Minibinder variants against a Myxococcia ester cyclase

The target is an ester cyclase from Myxococcia: MGPPLRGYTESREAAGARYPESVERALEGEESVMLSPIECVKKVVECDNGRDAAGYRAILHDDYRAYVHGKEHSVGAEAEVATIEAWWKAASDVHLEILDVVETDGLVTLRYTLSGTNDGDLFGMPASGKKFHVENCTLLRVIDGKVQSAHRYSDTLGLMTQLGAMPGSD

The starting binder is: PEIVRDPAERRRYLVRGREVLDRLLDVFALALPGDDPAATRAEYDRLSAELDEIARRLGIPPEEVFKIDPDR

Co-folded model of the target and the binder:
Amino acid sequence: MGPPLRGYTESREAAGARYPESVERALEGEESVMLSPIECVKKVVECDNGRDAAGYRAILHDDYRAYVHGKEHSVGAEAEVATIEAWWKAASDVHLEILDVVETDGLVTLRYTLSGTNDGDLFGMPASGKKFHVENCTLLRVIDGKVQSAHRYSDTLGLMTQLGAMPGSD
Amino acid sequence: PEIVRDPAERRRYLVRGREVLDRLLDVFALALPGDDPAATRAEYDRLSAELDEIARRLGIPPEEVFKIDPDR
């Protein structure tokens, strides 16, 4: 993630608007730009879709925690990266499409679709070869330009049904 | 084994069935890459078999196990 802004240059203003003087533009220190909460969450999705594990990791606080349906899941940023890497292997075309992003006071609500083809083993379940498409909602707490925690509410029943993984699902 | 008809016994099956269904969904939703995949699969198989038996005892068709709800 690179900032678009740069330090001082010699071309401004100087000021001195009324005097023809040699222009010294400079300068400036680098600006350190912290991503807004919405920018952080969009970047998380971008890194996931782009298979950029390092970029994904950089946006998480070290003590990041994920919760799924109110229960603790990933503890620590490295565990979260391992989780998305497992999904990349389980569905090589997995894709997240943002439907809504709403922020208040550093809490971001992200509604999105998760789609792909289950062409790899998924946490002990053999690849089904089936396509899936479900809607999820995740609430992400952003603090100091990084994601501190996420609470994911997933259509687990829909996903398991589409993958043929529910009892009685033919 | 016969379909359970006693109201109190049916409620116990509904309560357990909902618990098993929720755990089955959780096995999938909460799996971590560090878990032993054989253990995850074994737990899924165990819960799935228990849920099938509960549905049978309640007279619920297999494709309707998601409807188990002790509060109905």
């Amino acid at each position: 993630m690179g900032p678009p802004l740069r330090g001082y240059t010699e071309s401004r203003e100087a000021a001195g608007a009324r005097y023809p003087e040699s222009v010294e533009r400079a300068l400036e220190g680098e600006e350190s730009v912290m991503l807004s909460p919405i920018e952080c969450v969009k970047k998380v999705v971008e890194c996931d879709n782009g298979r950029d594990a390092a970029g994904y990791r950089a946006i998480l606080h070290d003590d990041y925690r994920a919760y799924v349906h109110g229960k603790e899941h990933s503890v620590g940023a490295e565990a979260e990266v391992a989780t998305i890497e497992a999904w990349w292997k389980a569905a090589s075309d997995v894709h997240l499409e943002i439907l809504d992003v709403v922020e208040t006071d550093g809490l971001v609500t992200l509604r999105y679709t998760l789609s792909g083809t289950n062409d790899g083993d998924l946490f002990g379940m053999p690849a089904s070869g089936k396509k899936f498409h479900v809607e999820n909602c995740t609430l992400l707490r952003v603090i100091d330009g990084k994601v501190q925690s996420a609470h994911r509410y997933s259509d687990t029943l829909g996903l398991m049904t589409q993958l043929g993984a529910m009892p009685g699902s033919d | 084994p016969e379909i359970v008809r006693d109201p109190a016994e049916r409620r116990r099956y509904l309560v357990r069935g909902r618990e098993v269904l929720d755990r089955l969904l959780d096995v999938f939703a909460l799996a971590l890459p560090g878990d032993d995949p054989a253990a995850t699969r074994a737990e899924y198989d165990r819960l799935s078999a228990e849920l099938d038996e509960i549905a049978r005892r309640l007279g619920i068709p297999p494709e309707e196990v998601f409807k188990i709800d002790p509060d109905r």

Every structure and every effect on binding reported here is computed rather than measured.

L32→I changes a binder loop leucine that rests on target H73. The variant is predicted to bind less strongly than the start, which remains the working design. I32 only grazes target H73 and T83, although binder T40 gains target F123. Branching next to the backbone may fit this loop poorly.

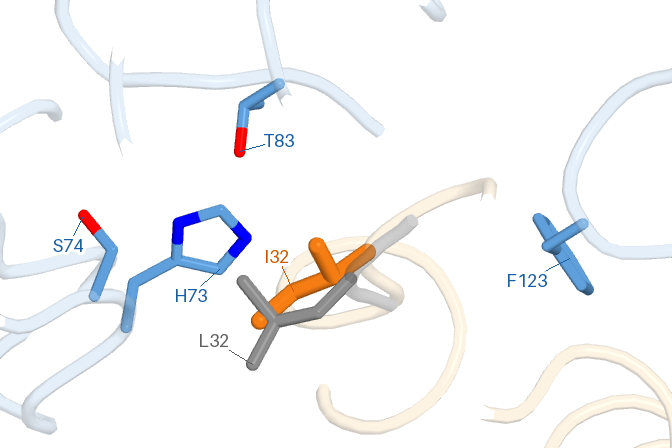
L32→I with target H73, S74, T83 and F123, showing the old side chain in gray, the new in orange and target residues in blue. The close-ups each come from a single predicted structure, whose polar contacts are dashed; some don't hold up in repeat predictions, and the text doesn't count them.

P33→S replaces the loop proline seated against target A82, T83 and F123. Predicted binding is sharply down. S33 hydrogen-bonds to target H73 instead, and binder F28 loses target L122. A polar bond apparently cannot replace the ring's packing and rigidity.

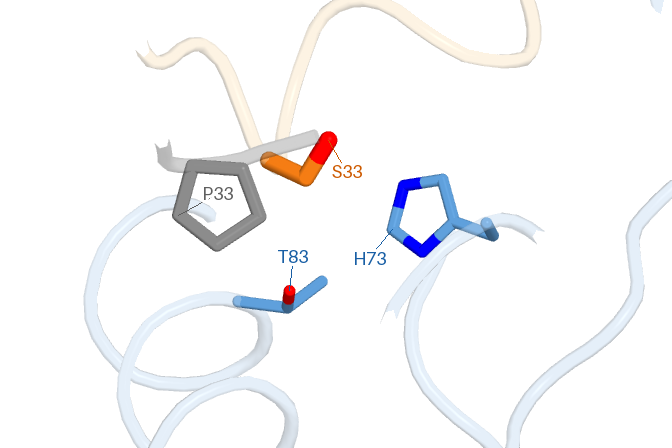
P33→S with target H73 and T83, the old binder laid onto the new pose.

A29→S/P37→N alters a helix 1 alanine touching target T156 and a helix 2 proline grazing target F123 and G124. The variant shows poorer predicted binding. N37 meets target G124, but S29 makes only glancing contacts, and binder L30 loses target V68 and its backbone hydrogen bond to target H73. Either edit could be responsible.

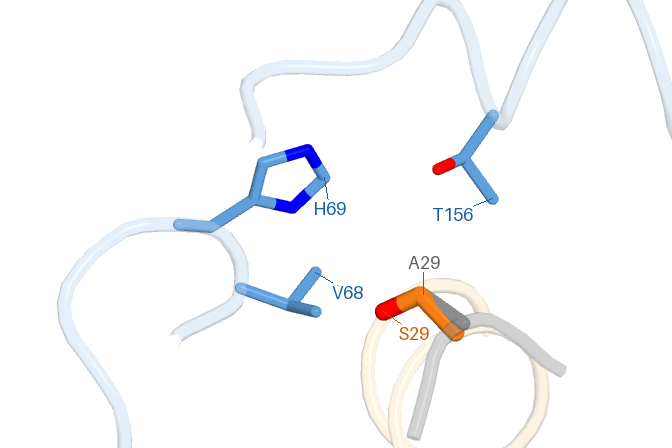
A29→S with target V68, H69 and T156.

A29→K puts a long, charged side chain in place of the same alanine beside target T156. The edit is predicted to be detrimental to binding. K29 keeps T156, reaches target V68 and hydrogen-bonds to target H69, while binder F66 loses target L157. Contacts are mostly gained, so they do not explain the decline.

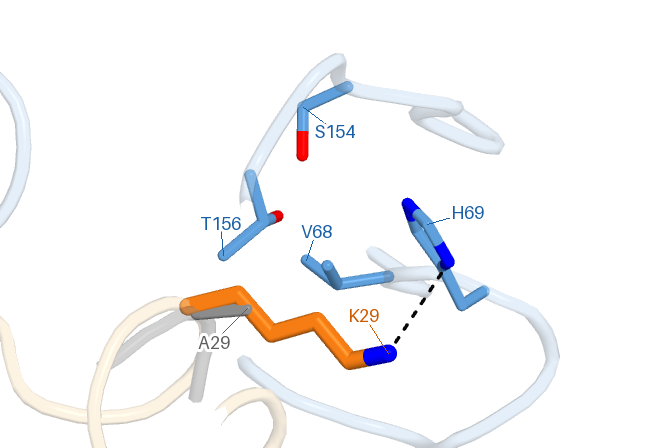
A29→K with target V68, H69, S154 and T156.

A55→L enlarges a helix 2 residue with no stable target contact. The variant is predicted to bind more strongly and becomes the working design. L55 has no lasting contact either, but binder D52 gains target P167 and binder V65 gains target M166, while binder F66 leaves target L157. The benefit may be indirect, through how helix 2 and the following loop settle.

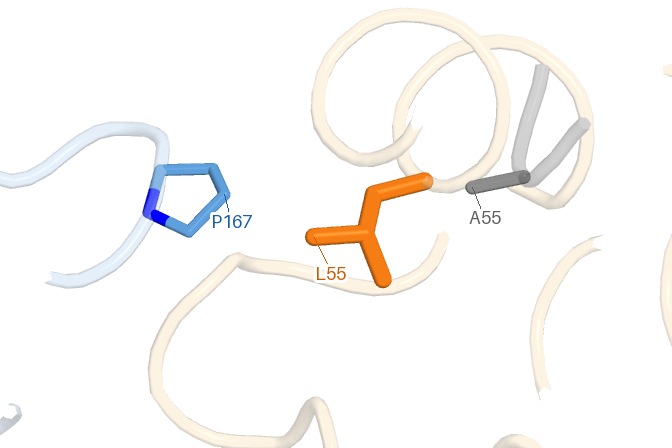
A55→L with target P167.

L30→Y/Y44→M changes a helix 1 leucine lying against target V68, K71 and H73, and a helix 2 tyrosine that touches target M125 and A165 and hydrogen-bonds to the latter's backbone. Predicted binding is about flat, and neither edit is kept. Y30 adds a hydrogen bond to the target V68 backbone, M44 retains only M125, and the salt bridge from binder D26 to target K71 disappears. Gains and losses may cancel.

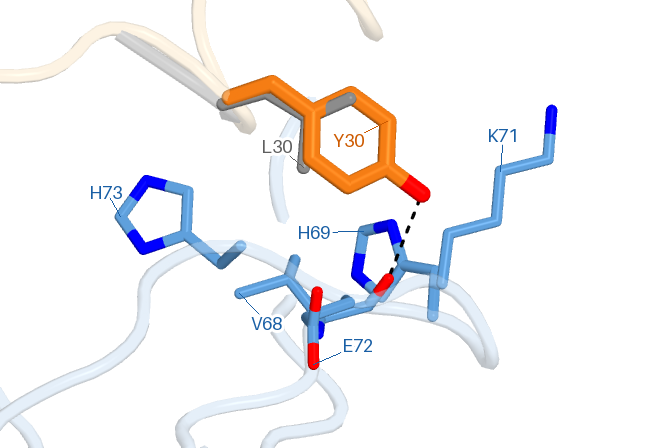
L30→Y with target V68, H69, K71, E72 and H73.

L21→V shortens a helix 1 leucine that just brushes target M166. The variant shows poorer computed binding. V21 has no steady partner on the target, and binder V65 also loses M166. The longer leucine may support the packing around that methionine.

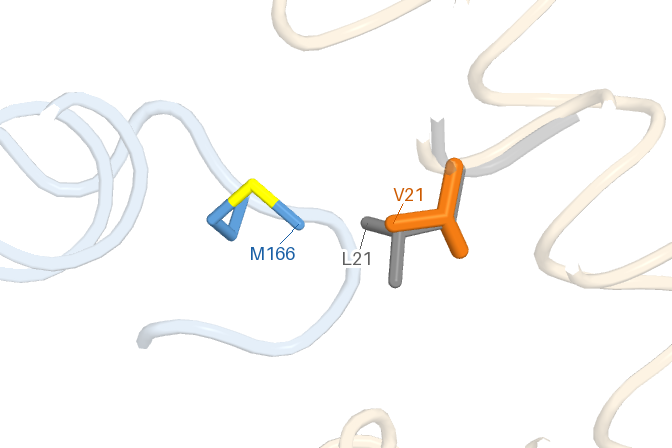
L21→V with target M166.

P33→R/P62→V replaces two loop prolines, the first against target A82, T83 and F123, the second against target G168. The pair is predicted to be very detrimental to binding. The variant cannot be placed reliably on the target, so its contacts are unknown. The serine result makes loss of P33 a plausible cause, though P62→V may contribute.

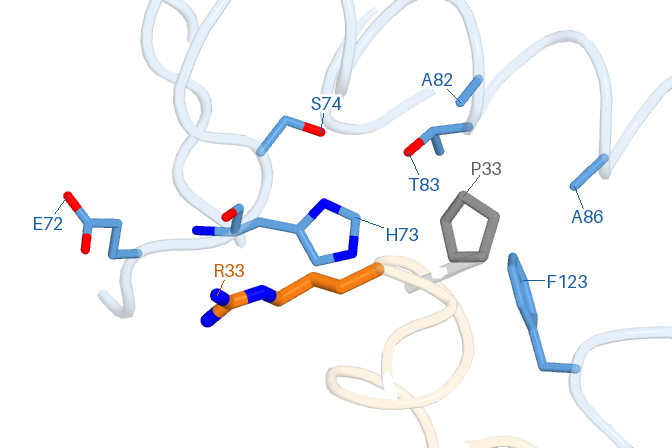
P33→R with target residues including H73, A82, T83 and F123, the variant laid onto the earlier design's pose.

L25→F/L32→A edits a helix 1 leucine touching target T156 and L157, and the loop leucine on target H73. The variant is expected to bind less strongly than the working design. F25 adds target M160 and M166, and A32 still meets H73, but binder F28 loses T156 and binder L30 loses H73. The larger ring may displace its neighbours, or alanine may support the loop less well.

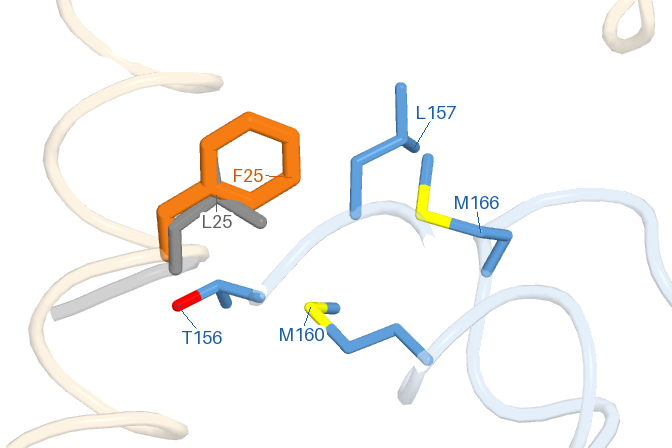
L25→F with target T156, L157, M160 and M166.

L32→R introduces a charge at the loop position beside target H73. Modelled binding is roughly flat, so leucine stays. R32 lies along H73 and hydrogen-bonds to the backbone of target E72 and H73. Its long aliphatic stem probably stands in for leucine, with the new bonds bringing little net benefit.

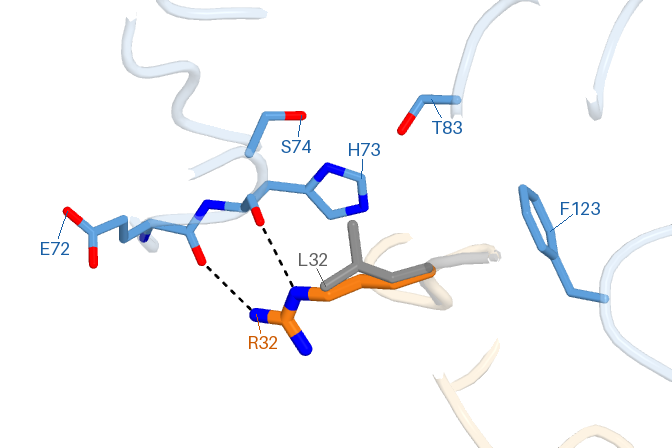
L32→R with target E72, H73, S74, T83 and F123.

L30→A/A31→P alters the leucine against target V68, K71 and H73, and the loop alanine that touches target F123 and makes a backbone hydrogen bond to H73. The variant shows much poorer predicted binding. A30 loses K71, and P31 keeps F123 but loses the hydrogen bond. Proline has no amide hydrogen to donate, which may explain the broken bond, though the two edits' effects are not separated.

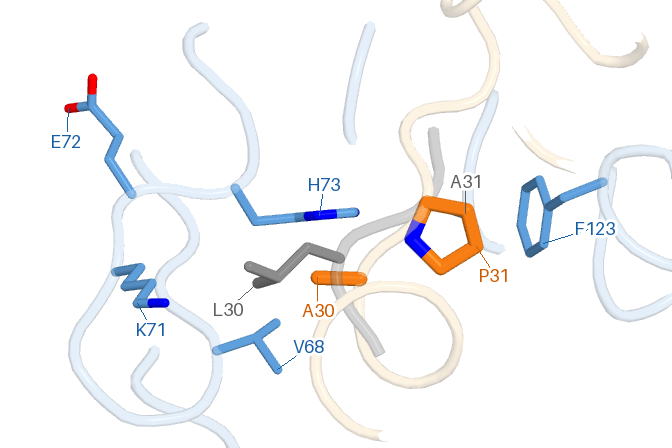
L30→A/A31→P with target V68, K71, E72, H73 and F123.

V65→L lengthens a loop valine that sits against target L157 and M166. The edit is predicted to be about neutral for binding and is not kept. L65 only skims both residues, suggesting that close packing here is not decisive.

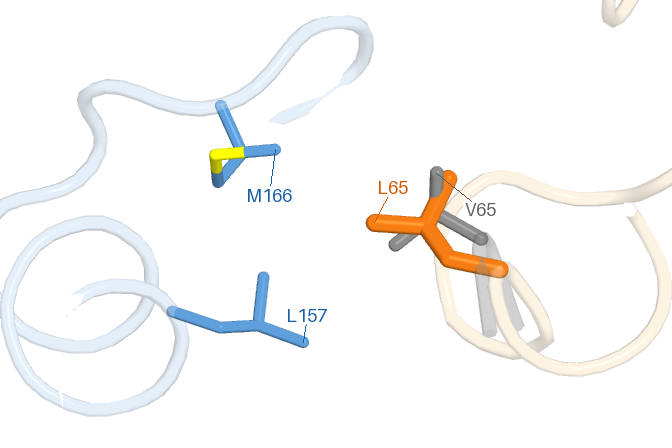
V65→L with target L157 and M166.

Y44→M/F66→E changes the tyrosine on target M125 and A165, and a loop phenylalanine now without a stable target contact. The variant is predicted to bind more strongly and becomes the working design. M44 keeps M125, which binder F28 now reaches as binder R41 leaves it, and E66 grazes target L157. Repacking around M125 may help, as may a polar residue at position 66. Y44→M brings no gain alongside L30→Y, so its own contribution is uncertain.

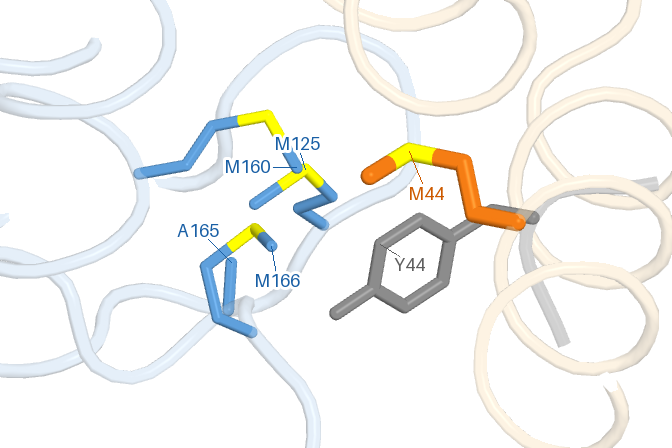
Y44→M with target M125, M160, A165 and M166.

P33→D places an acid where the loop proline meets target A82, T83 and F123. Predicted binding falls steeply. D33 contacts target H73 instead, binder A31 loses its hydrogen bond to H73, and binder L32 moves onto target W87 and L122. As with serine, the loop seems to rearrange without its proline.

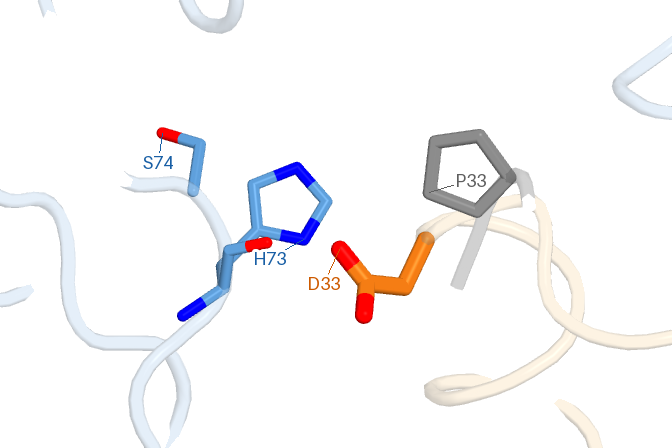
P33→D with target H73 and S74, the old binder laid onto the new pose.

S48→V/E53→Y changes two helix 2 residues, a serine grazing target A165 and P167 and a glutamate with no steady target partner. The variant shows better predicted binding, and both edits are carried forward. V48 rests on P167, as binder L55 and P62 now do, while Y53 makes no lasting contact. A more hydrophobic cradle for the target proline is a likely reason, although an indirect effect of Y53 cannot be excluded.

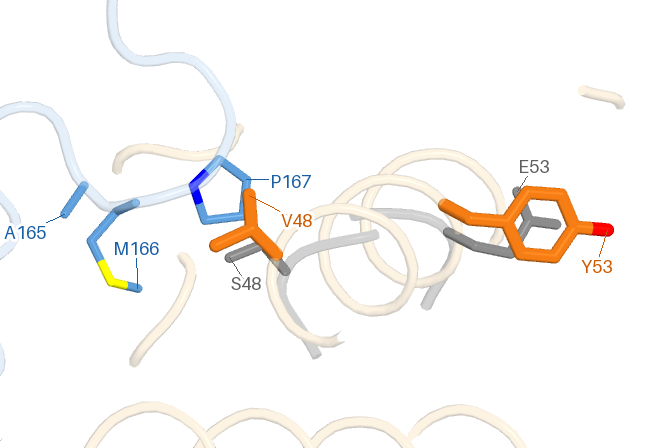
S48→V/E53→Y with target A165, M166 and P167.

V65→W/E66→K edits the loop valine on target L157 and M166, and the glutamate brushing L157. The pair is expected to be detrimental to binding. W65 keeps both partners and K66 has none, while binder F28 loses target L163 and binder D52 loses target P167. Tryptophan's bulk may shift the interface, or the charge reversal may be unfavorable.

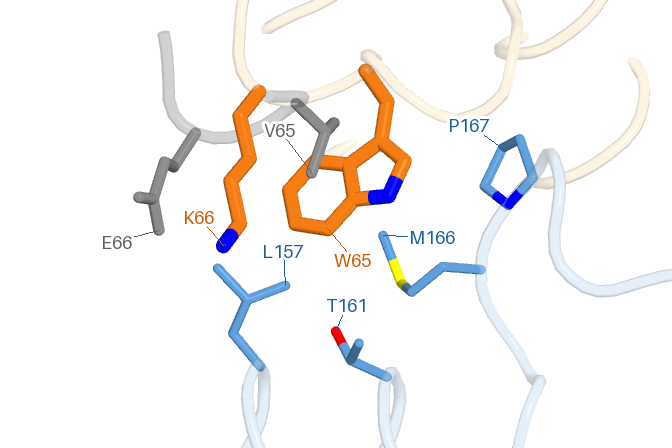
V65→W/E66→K with target L157, T161, M166 and P167.

F28→V/P33→D shrinks the helix 1 phenylalanine nestled among target L122, M125, T156, L159, M160 and L163, and replaces the proline on target A82, T83 and F123. The variant is predicted to bind far less strongly than the working design. The binder adopts a different pose, with V28 against target C137, L139 and Y153 and D33 lacking a stable contact. P33→D is already very damaging alone, so the cost of losing the aromatic ring is unresolved.

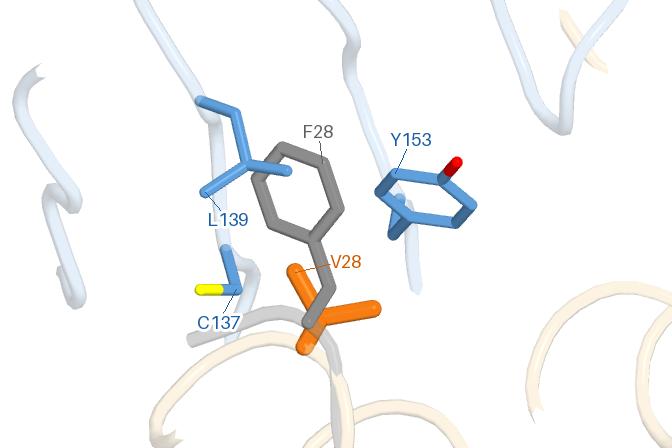
F28→V with target C137, L139 and Y153, the old binder laid onto the new pose.

The best design overall carries Y44→M/S48→V/E53→Y/A55→L/F66→E. It is predicted to bind far better than the start, and its interface is modelled with confidence.

Its sequence is: PEIVRDPAERRRYLVRGREVLDRLLDVFALALPGDDPAATRAEMDRLVAELDYILRRLGIPPEEVEKIDPDR

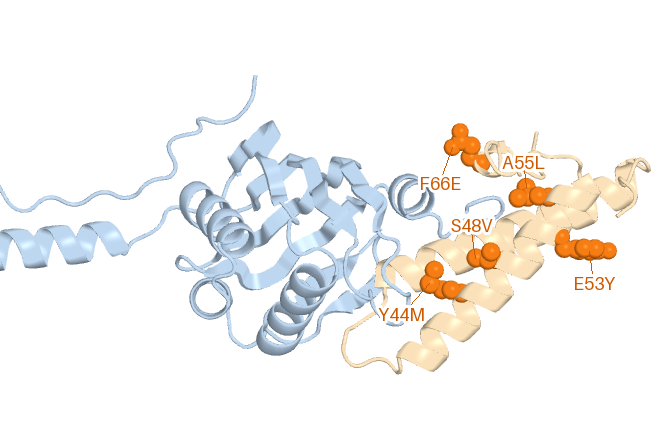
The whole final complex, with the target pale blue, the binder pale orange and side chains that differ from the start as orange spheres.

The predictions favor a largely hydrophobic interface with a well-defined loop after helix 1. The clearest preference is proline at binder position 33, against target A82, T83 and F123. Beside it, the best design keeps L30 on target K71 and H73, and A31 with its backbone hydrogen bond to H73. Position 32 accepts leucine or arginine better than isoleucine. On helix 1, aromatic F28 sits in the target's leucine- and methionine-rich patch, flanked by L24 and L25, while D26 pairs with target K71, though these roles rest on modelled contacts rather than isolated edits. Leucine is favored at 21 and alanine at 29.

Further along the binder, the predictions favor nonpolar side chains around target P167, including V48, L55 and P62, with valine or leucine at 65. M44 on target M125 is favored in combination with E66. The changes to avoid are replacing P33, which goes with a large predicted loss in every variant tried, and combining alanine at 30 with proline at 31. Bulkier aromatics at 25 and 65 are also suspect, though tried only in pairs. Added hydrogen bonds do not by themselves improve predicted binding, so each is best weighed against the packing it might disturb.